# Shaping a nanobody against a Bet v I-like protein

The target is a Bet v I/Major latex protein domain-containing protein from Sordariomycetes: MARTLVHKEVQSLHHQVQKVWSIISKFEAVHTWAPSVSKCIVEGEGVGAVRTVTESGITFQERLQVLEPESHTIGYRILDPTPFPMTGFHGTIHLEQNGVDETIVTWTADAESIDQQGLAIISPVMSEFIKKSISGLEETLSKS

The starting binder is a nanobody: EVQLVESGGGLVQAGGSLRLSCVASGIKFNIDHMAWYRQPPGNERDWVATILGDYIFHADSVKGRFTVSRDNAKNTLYLQMNSLEPEDTATYYCWDFLENIWGQGTLVTVSS

Backbone model:
Amino acid sequence: MARTLVHKEVQSLHHQVQKVWSIISKFEAVHTWAPSVSKCIVEGEGVGAVRTVTESGITFQERLQVLEPESHTIGYRILDPTPFPMTGFHGTIHLEQNGVDETIVTWTADAESIDQQGLAIISPVMSEFIKKSISGLEETLSKS
Amino acid sequence: EVQLVESGGGLVQAGGSLRLSCVASGIKFNIDHMAWYRQPPGNERDWVATILGDYIFHADSVKGRFTVSRDNAKNTLYLQMNSLEPEDTATYYCWDFLENIWGQGTLVTVSS
Repeated sequence: MARTLVHKEVQSLHHQVQKVWSIISKFEAVHTWAPSVSKCIVEGEGVGAVRTVTESGITFQERLQVLEPESHTIGYRILDPTPFPMTGFHGTIHLEQNGVDETIVTWTADAESIDQQGLAIISPVMSEFIKKSISGLEETLSKS
Repeated sequence: EVQLVESGGGLVQAGGSLRLSCVASGIKFNIDHMAWYRQPPGNERDWVATILGDYIFHADSVKGRFTVSRDNAKNTLYLQMNSLEPEDTATYYCWDFLENIWGQGTLVTVSS
């Protein structure tokens, strides 16, 4: 089954890929760089770990699905019960080095099942969350 | 069972204001996953505004004129509609998109 794209964000950060990876690869620490995440409690380690996050006043669980250091890719899914009008949500952040001091961040959100009404609800939410989170990532990188 | 009842619709002249209410009844702990949609005569339902947790969004066609808000103590969702135009004429529905429950709608007619 083809997955439905909810949002894809591609942005350039003026930092080396290893610096960016050192922050986003810590599944348990998303609240330290994503400004809309106020709480994060993790159980387990590595792929299969589950974090309970509070994001913009909404609490839900995410499971780490992909952690690939060689390709600088981290992937997560939202577990049921989901607070969103969709099923099978996955988020993926992929980093590519672009020159000496530049990283291209690709952050993709997609779902297994979502209809047009649900998509109208969630697309602006994901766009705002991802854009704010990348801005927070930049701020965190500038302080380290 | 959760039920949603919209109210506050009616006839208003262009440039006027209305406030719509959507009251949730039954077992419901909060109204943090709600939306307003509208169906103009002879057309499909169009998205108007969303509340999802702390997120609040409005459709471009109503930005600056409409404001969605909530009162969780009263289990009530509001839509404040200012600077109404004849194009805003529609039946307005609230939607609990977590429970997938729609209200029955309230008609807003904006006369020129």

The target's site spans a strand-and-loop stretch from Glu55 to Phe60, a loop carrying Pro83, Phe84 and Pro85, and a helical face from Gln117 to Lys132. Numbering is sequential along each chain and follows no antibody scheme. The structures and binding effects described here may be plausible, but all are computed rather than measured.

## The CDR2 and CDR3 contacts

What happens when the binder receives L52Q and Y55I? The pair is predicted to impair binding severely. Leu52 originally rests against the target's Ile58, Phe84 and Val125, while Tyr55 hydrogen-bonds to the target's Glu55. Isoleucine cannot make that bond, and glutamine may suit the oily patch poorly, but the variant has no reliable placement to confirm this.

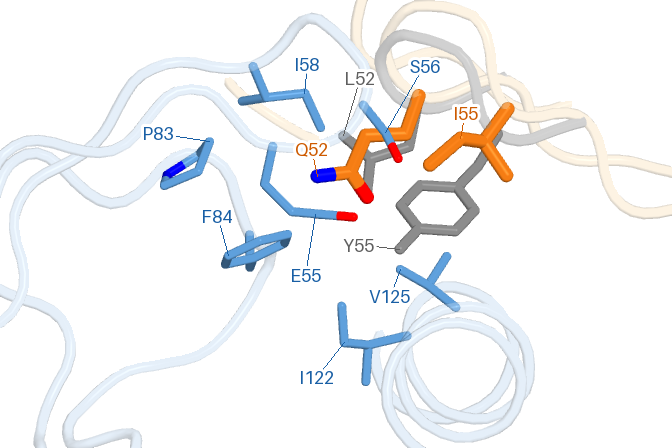
L52Q and Y55I are overlaid on the earlier pose near target Glu55, Ile58 and Val125, with old side chains gray, new ones orange and target residues blue. Here and below, any dashes link polar atoms that lie close in one sampled model; the text goes by what most predictions agree on, which may be fewer bonds.

How do W95S and L98T fare? They are predicted to be strongly deleterious. Trp95 covers the target's Gln117 and Leu98 meets its Pro83. Small polar replacements probably give up that packing, though the new geometry is uncertain.

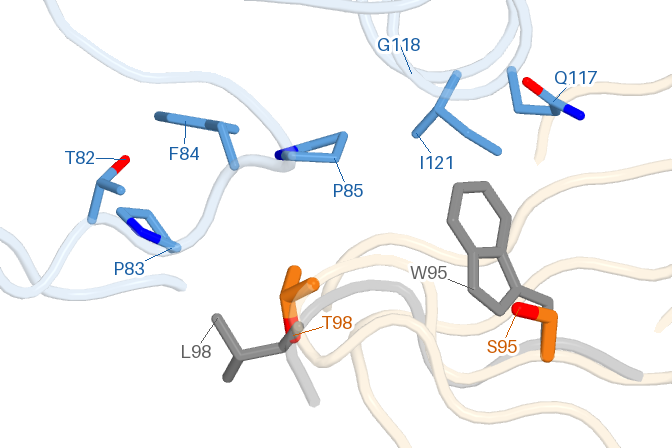
W95S and L98T are laid onto the earlier pose beside target Pro83 and Gln117.

What does Y55I do alone? It is predicted to diminish binding sharply, so the first step's loss need not involve Gln52. Besides its hydrogen bond, Tyr55 lies against the target's Ser56, Val125 and Glu128. Isoleucine branches close to the backbone and may fit this spot badly.

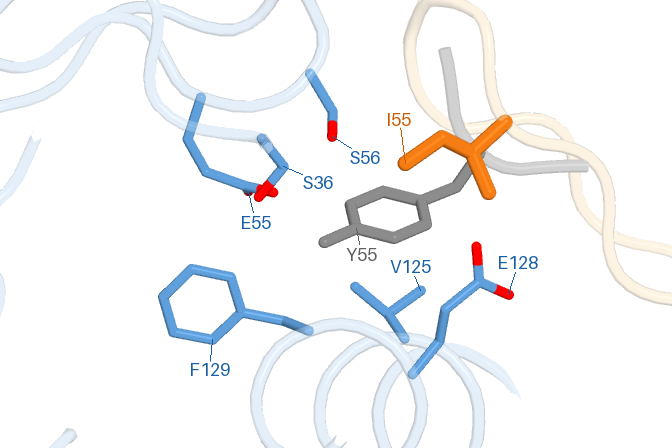
Y55I is superimposed on the earlier pose near target Glu55, Ser56 and Glu128.

## The surface facing the helix

What follows from A35H with T50L? The result is expected to be a much weaker binder. Ala35 only grazes the target's Ile121, and Thr50 sits against the same residue. No dependable complex emerges, but enlarging both side chains plausibly crowds the helix.

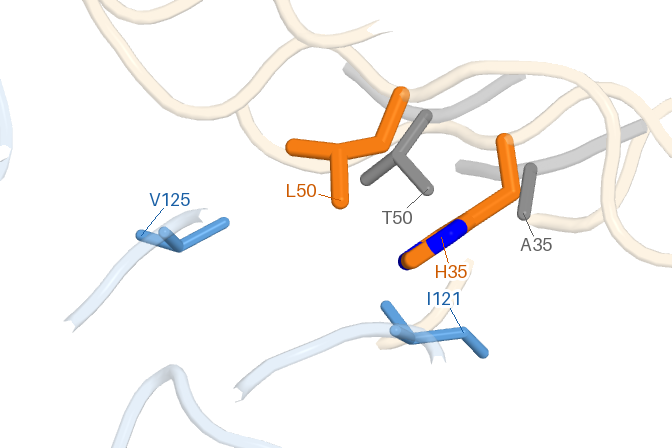
A35H and T50L are shown with target Ile121 and Val125.

## CDR2 and CDR3 across the site

Does combining D54S and W95T matter? It is predicted to impair binding. Asp54 forms a backbone-to-backbone hydrogen bond with the target's Ser56, which serine could in principle keep. Losing the tryptophan's cover of target Gln117 may therefore matter more, although neither replacement is isolated and the variant's placement is unclear.

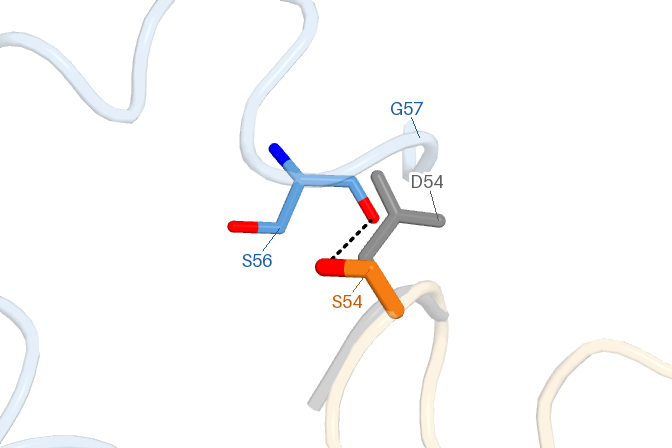
D54S is shown beside target Ser56 and Gly57.

What about L52Y, Y55L and I56L together? They are predicted to boost binding, and this variant becomes the current lead. Tyr52 keeps the contacts with the target's Ile58, Phe84 and Val125 and adds Pro83, while the binder's His33 gains contact with Ile58. Leu55 retains only target Ser56, and Leu56 has no steady partner. Hydrogen bonds to the target's Glu55 and Gly57 disappear, so broader nonpolar packing may outweigh them.

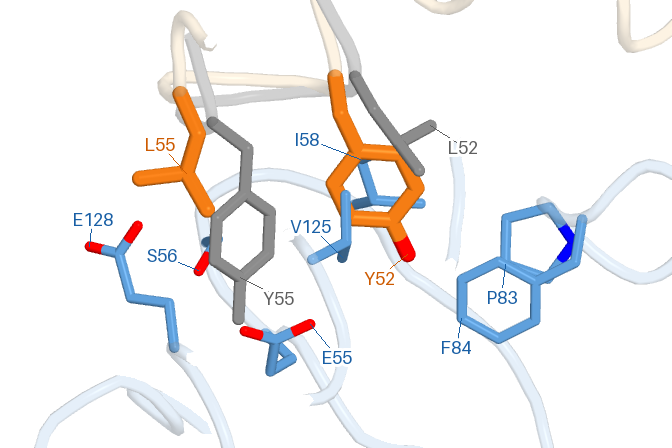
L52Y and Y55L are shown among target Glu55, Ile58, Pro83 and Phe84.

How does the current lead respond to Y52K, G53S and L98F? This step is predicted to be highly deleterious. Lysine brings a charge to the tyrosine's hydrophobic patch, serine adds bulk where Gly53 skims the target's Ser56 and Ile58, and phenylalanine enlarges the side chain facing its Pro83. Without a trustworthy structure, any of these could be responsible.

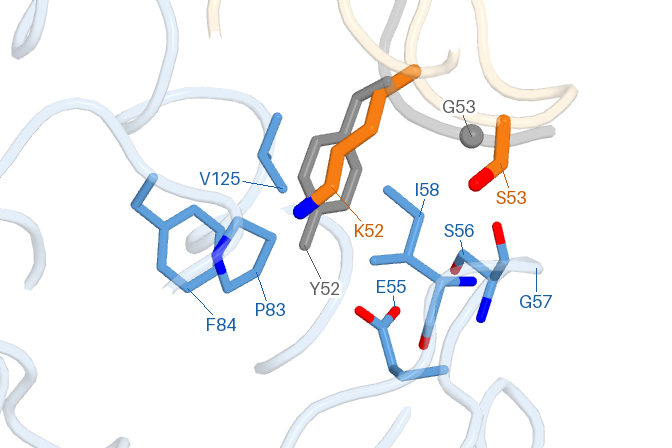
Y52K and G53S are overlaid on the earlier pose near target Ser56, Ile58 and Phe84.

What comes of D54V with W95L? The pair is predicted to be beneficial and is carried forward. Val54 preserves the backbone bond to the target's Ser56. Leu95 still meets target Gln117 but gives up Gly118 and Ile121, which Trp95 reaches in the preceding lead. The binder's Asn100 gains a hydrogen bond to Gln117, while its Tyr37 and Thr50 lose some helix packing. These mixed changes do not clearly explain the gain.

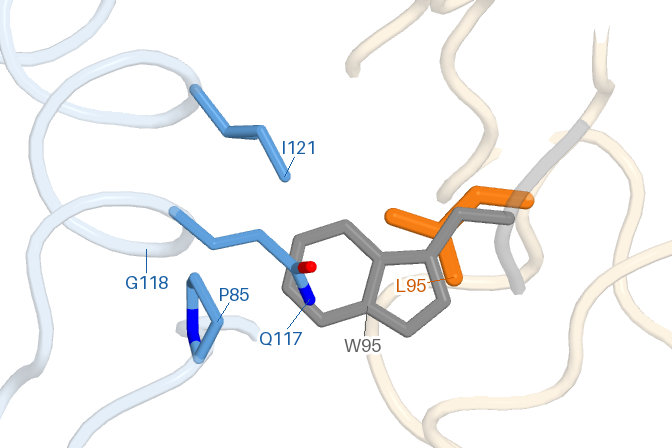
W95L is shown with target Gln117, Gly118 and Ile121.

What is the effect of F97V and L98V? They are predicted to diminish binding. Val97 still touches the target's Pro85 and Ile121, but Val98 keeps only Pro83 and loses Phe84. Elsewhere in the binder, Tyr52 gains contacts, His33 trades packing for a hydrogen bond, and Ala35 leaves target Ile121. The shorter valines may fill this region less completely.

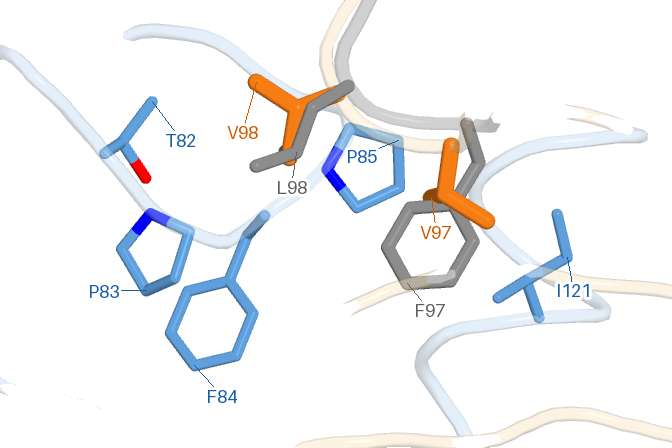
F97V and L98V are shown near target Pro83, Phe84, Pro85 and Ile121.

Where do Y52N and N100H take the design? It is expected to be a far weaker binder. In the current lead, Tyr52 supplements its packing with a hydrogen bond to the target's Glu55, and Asn100 bonds to target Gln117. Both interactions are probably disturbed, though the variant cannot be placed with confidence.

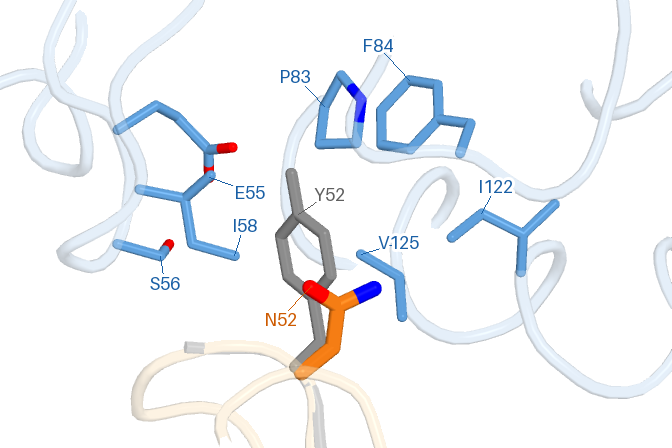
Y52N is laid onto the earlier pose near target Glu55, Ile58 and Phe84.

And Y52S with L98Y? These are predicted to impair binding greatly. Serine is presumably too short to bridge the target's Ile58, Phe84 and Val125, while Tyr98 may be too large beside its Pro83 and Phe84. The bound arrangement remains unresolved.

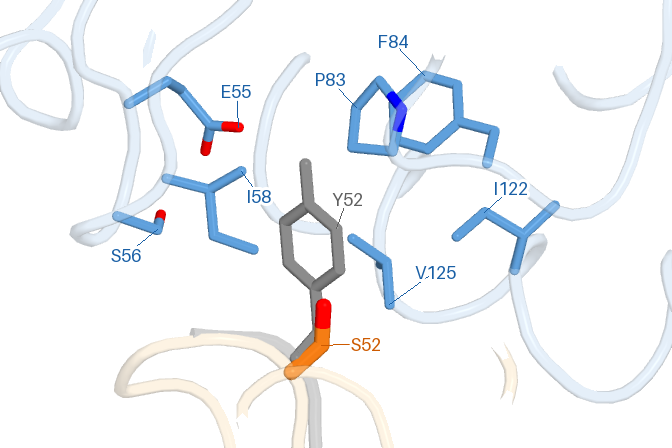
Y52S is superimposed on the earlier pose among target Ile58, Phe84 and Val125.

## CDR2 along the helix

What does F57M change? It is predicted to improve binding and joins the current lead. Methionine meets the same target residues as phenylalanine: Pro124, Val125 and Glu128. Its flexibility may let its neighbours settle, since Thr50 regains target Ile121, Tyr52 reaches target Ser56, and Leu55 shifts from that serine to Val125.

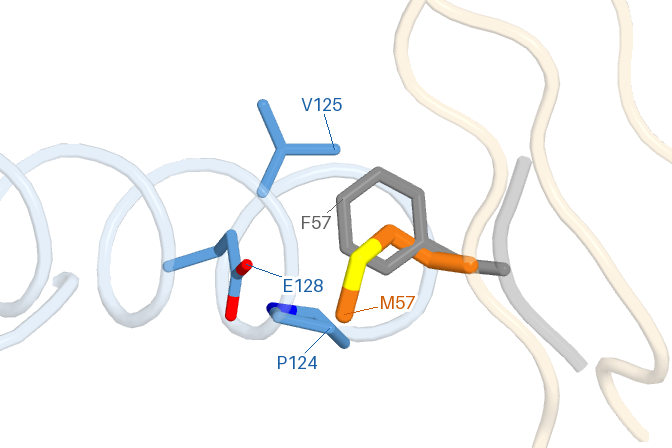
F57M is shown against target Pro124, Val125 and Glu128.

How does L55F compare? It is predicted to be strongly deleterious. Phenylalanine keeps leucine's contacts with the target's Val125 and Glu128 and adds Phe129 and Lys132, while the binder's Asp32 loses target Ile58. The contacts do not explain so large a decline, and touching more residues evidently need not help.

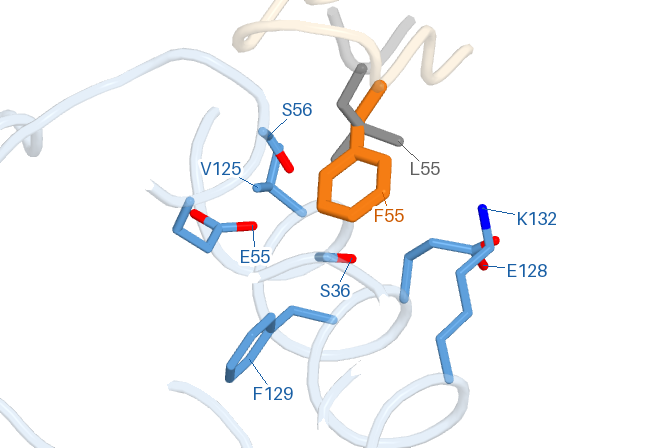
L55F is shown with target Val125, Glu128, Phe129 and Lys132.

## Around the target's loops

What results from V54L and F97Y? Together they are predicted to boost binding, and both are kept. Leu54 maintains the backbone bond to the target's Ser56 and extends to Gly57. Tyr97 holds the target's Pro85 and Ile121 but drops Ile122, and the binder's Trp102 leaves target Gln117. The added loop packing may help, but neither replacement can be credited alone.

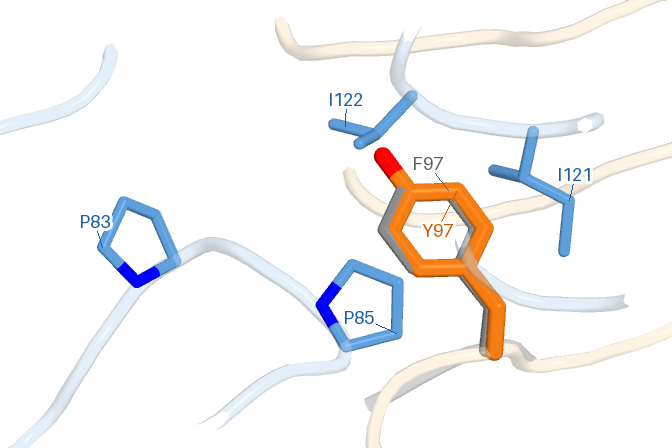
F97Y is shown near target Pro85, Ile121 and Ile122.

What if CDR1 takes H33Y? This is predicted to diminish binding drastically. His33 fits against the target's Ile58 and Pro83, where a longer ring may lack room. No convincing complex is available to check that inference.

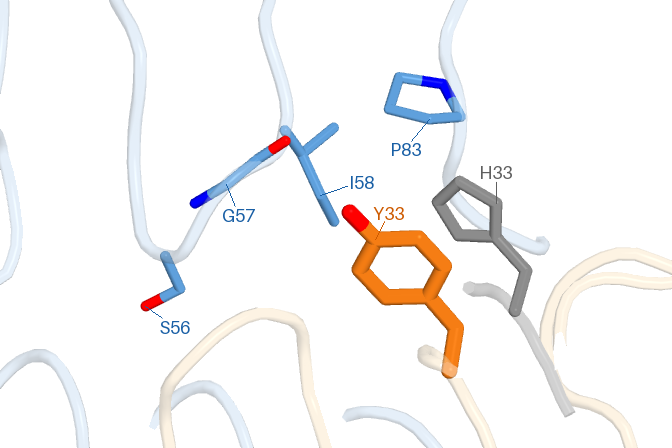
H33Y is shown beside target Ile58 and Pro83.

How do Y52L and L98F play out? The variant is expected to be a much weaker binder. Leucine cannot reproduce the tyrosine's hydrogen bond to target Glu55, and Phe98 may crowd the target's Pro83 and Phe84. The placement is uncertain, and because the starting design accommodates Leu52, that reversal may not be the whole cause.

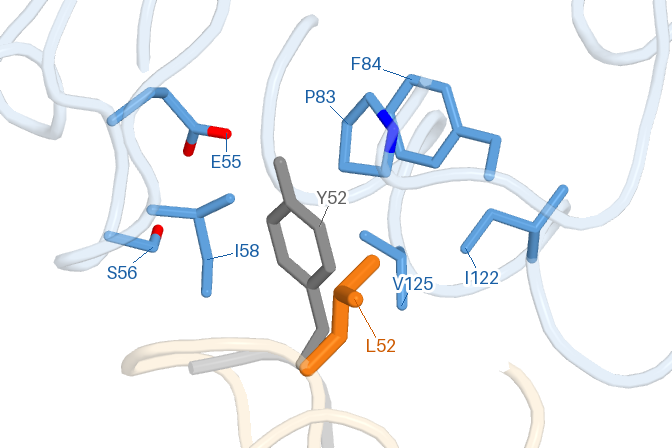
Y52L is overlaid on the earlier pose near target Glu55, Ile58 and Phe84.

## The whole interface

The best design carries L52Y, D54L, Y55L, I56L, F57M, W95L and F97Y, and is expected to be a far stronger binder than the start: EVQLVESGGGLVQAGGSLRLSCVASGIKFNIDHMAWYRQPPGNERDWVATIYGLLLMHADSVKGRFTVSRDNAKNTLYLQMNSLEPEDTATYYCLDYLENIWGQGTLVTVSS

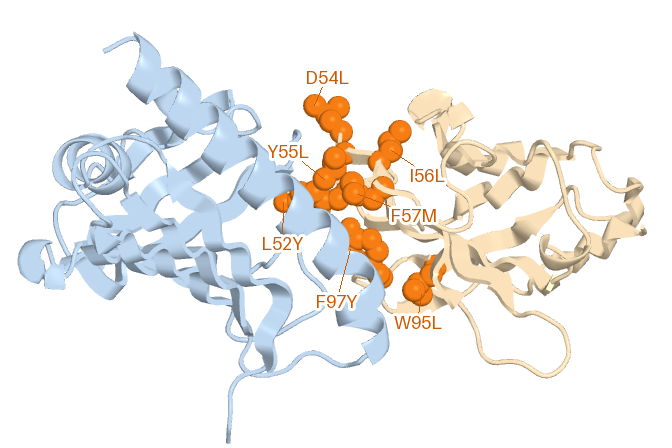
The final complex shows the target in pale blue and the binder in pale orange, with side chains that differ from the start as orange spheres.

What does this target want from a binder? The predictions favor closely fitted, largely nonpolar packing with a few hydrogen bonds. In CDR2, that means tyrosine at 52, spanning the target's Ile58, Phe84 and Val125 while bonding to Glu55, and a backbone at 54 that pairs with target Ser56. Leucine at 55, alongside Tyr52, and flexible methionine at 57 suit the helix. In CDR3, they favor Leu95 and Asn100 by the target's Gln117, an aromatic ring at 97 over its Pro85 and Ile121, and Leu98 against its Pro83 and Phe84. The binder's framework Tyr37 and Trp47 complete the helix contact.

The clearest things to avoid in the binder are isoleucine or phenylalanine at 55 and tyrosine at 33, each predicted to be deleterious alone. With less certainty, because the replacements come in combinations, the predictions also disfavor nonaromatic polar or charged residues at 52, small polar ones at 95, added bulk at 35 and 50, and either smaller or aromatic substitutes for Leu98.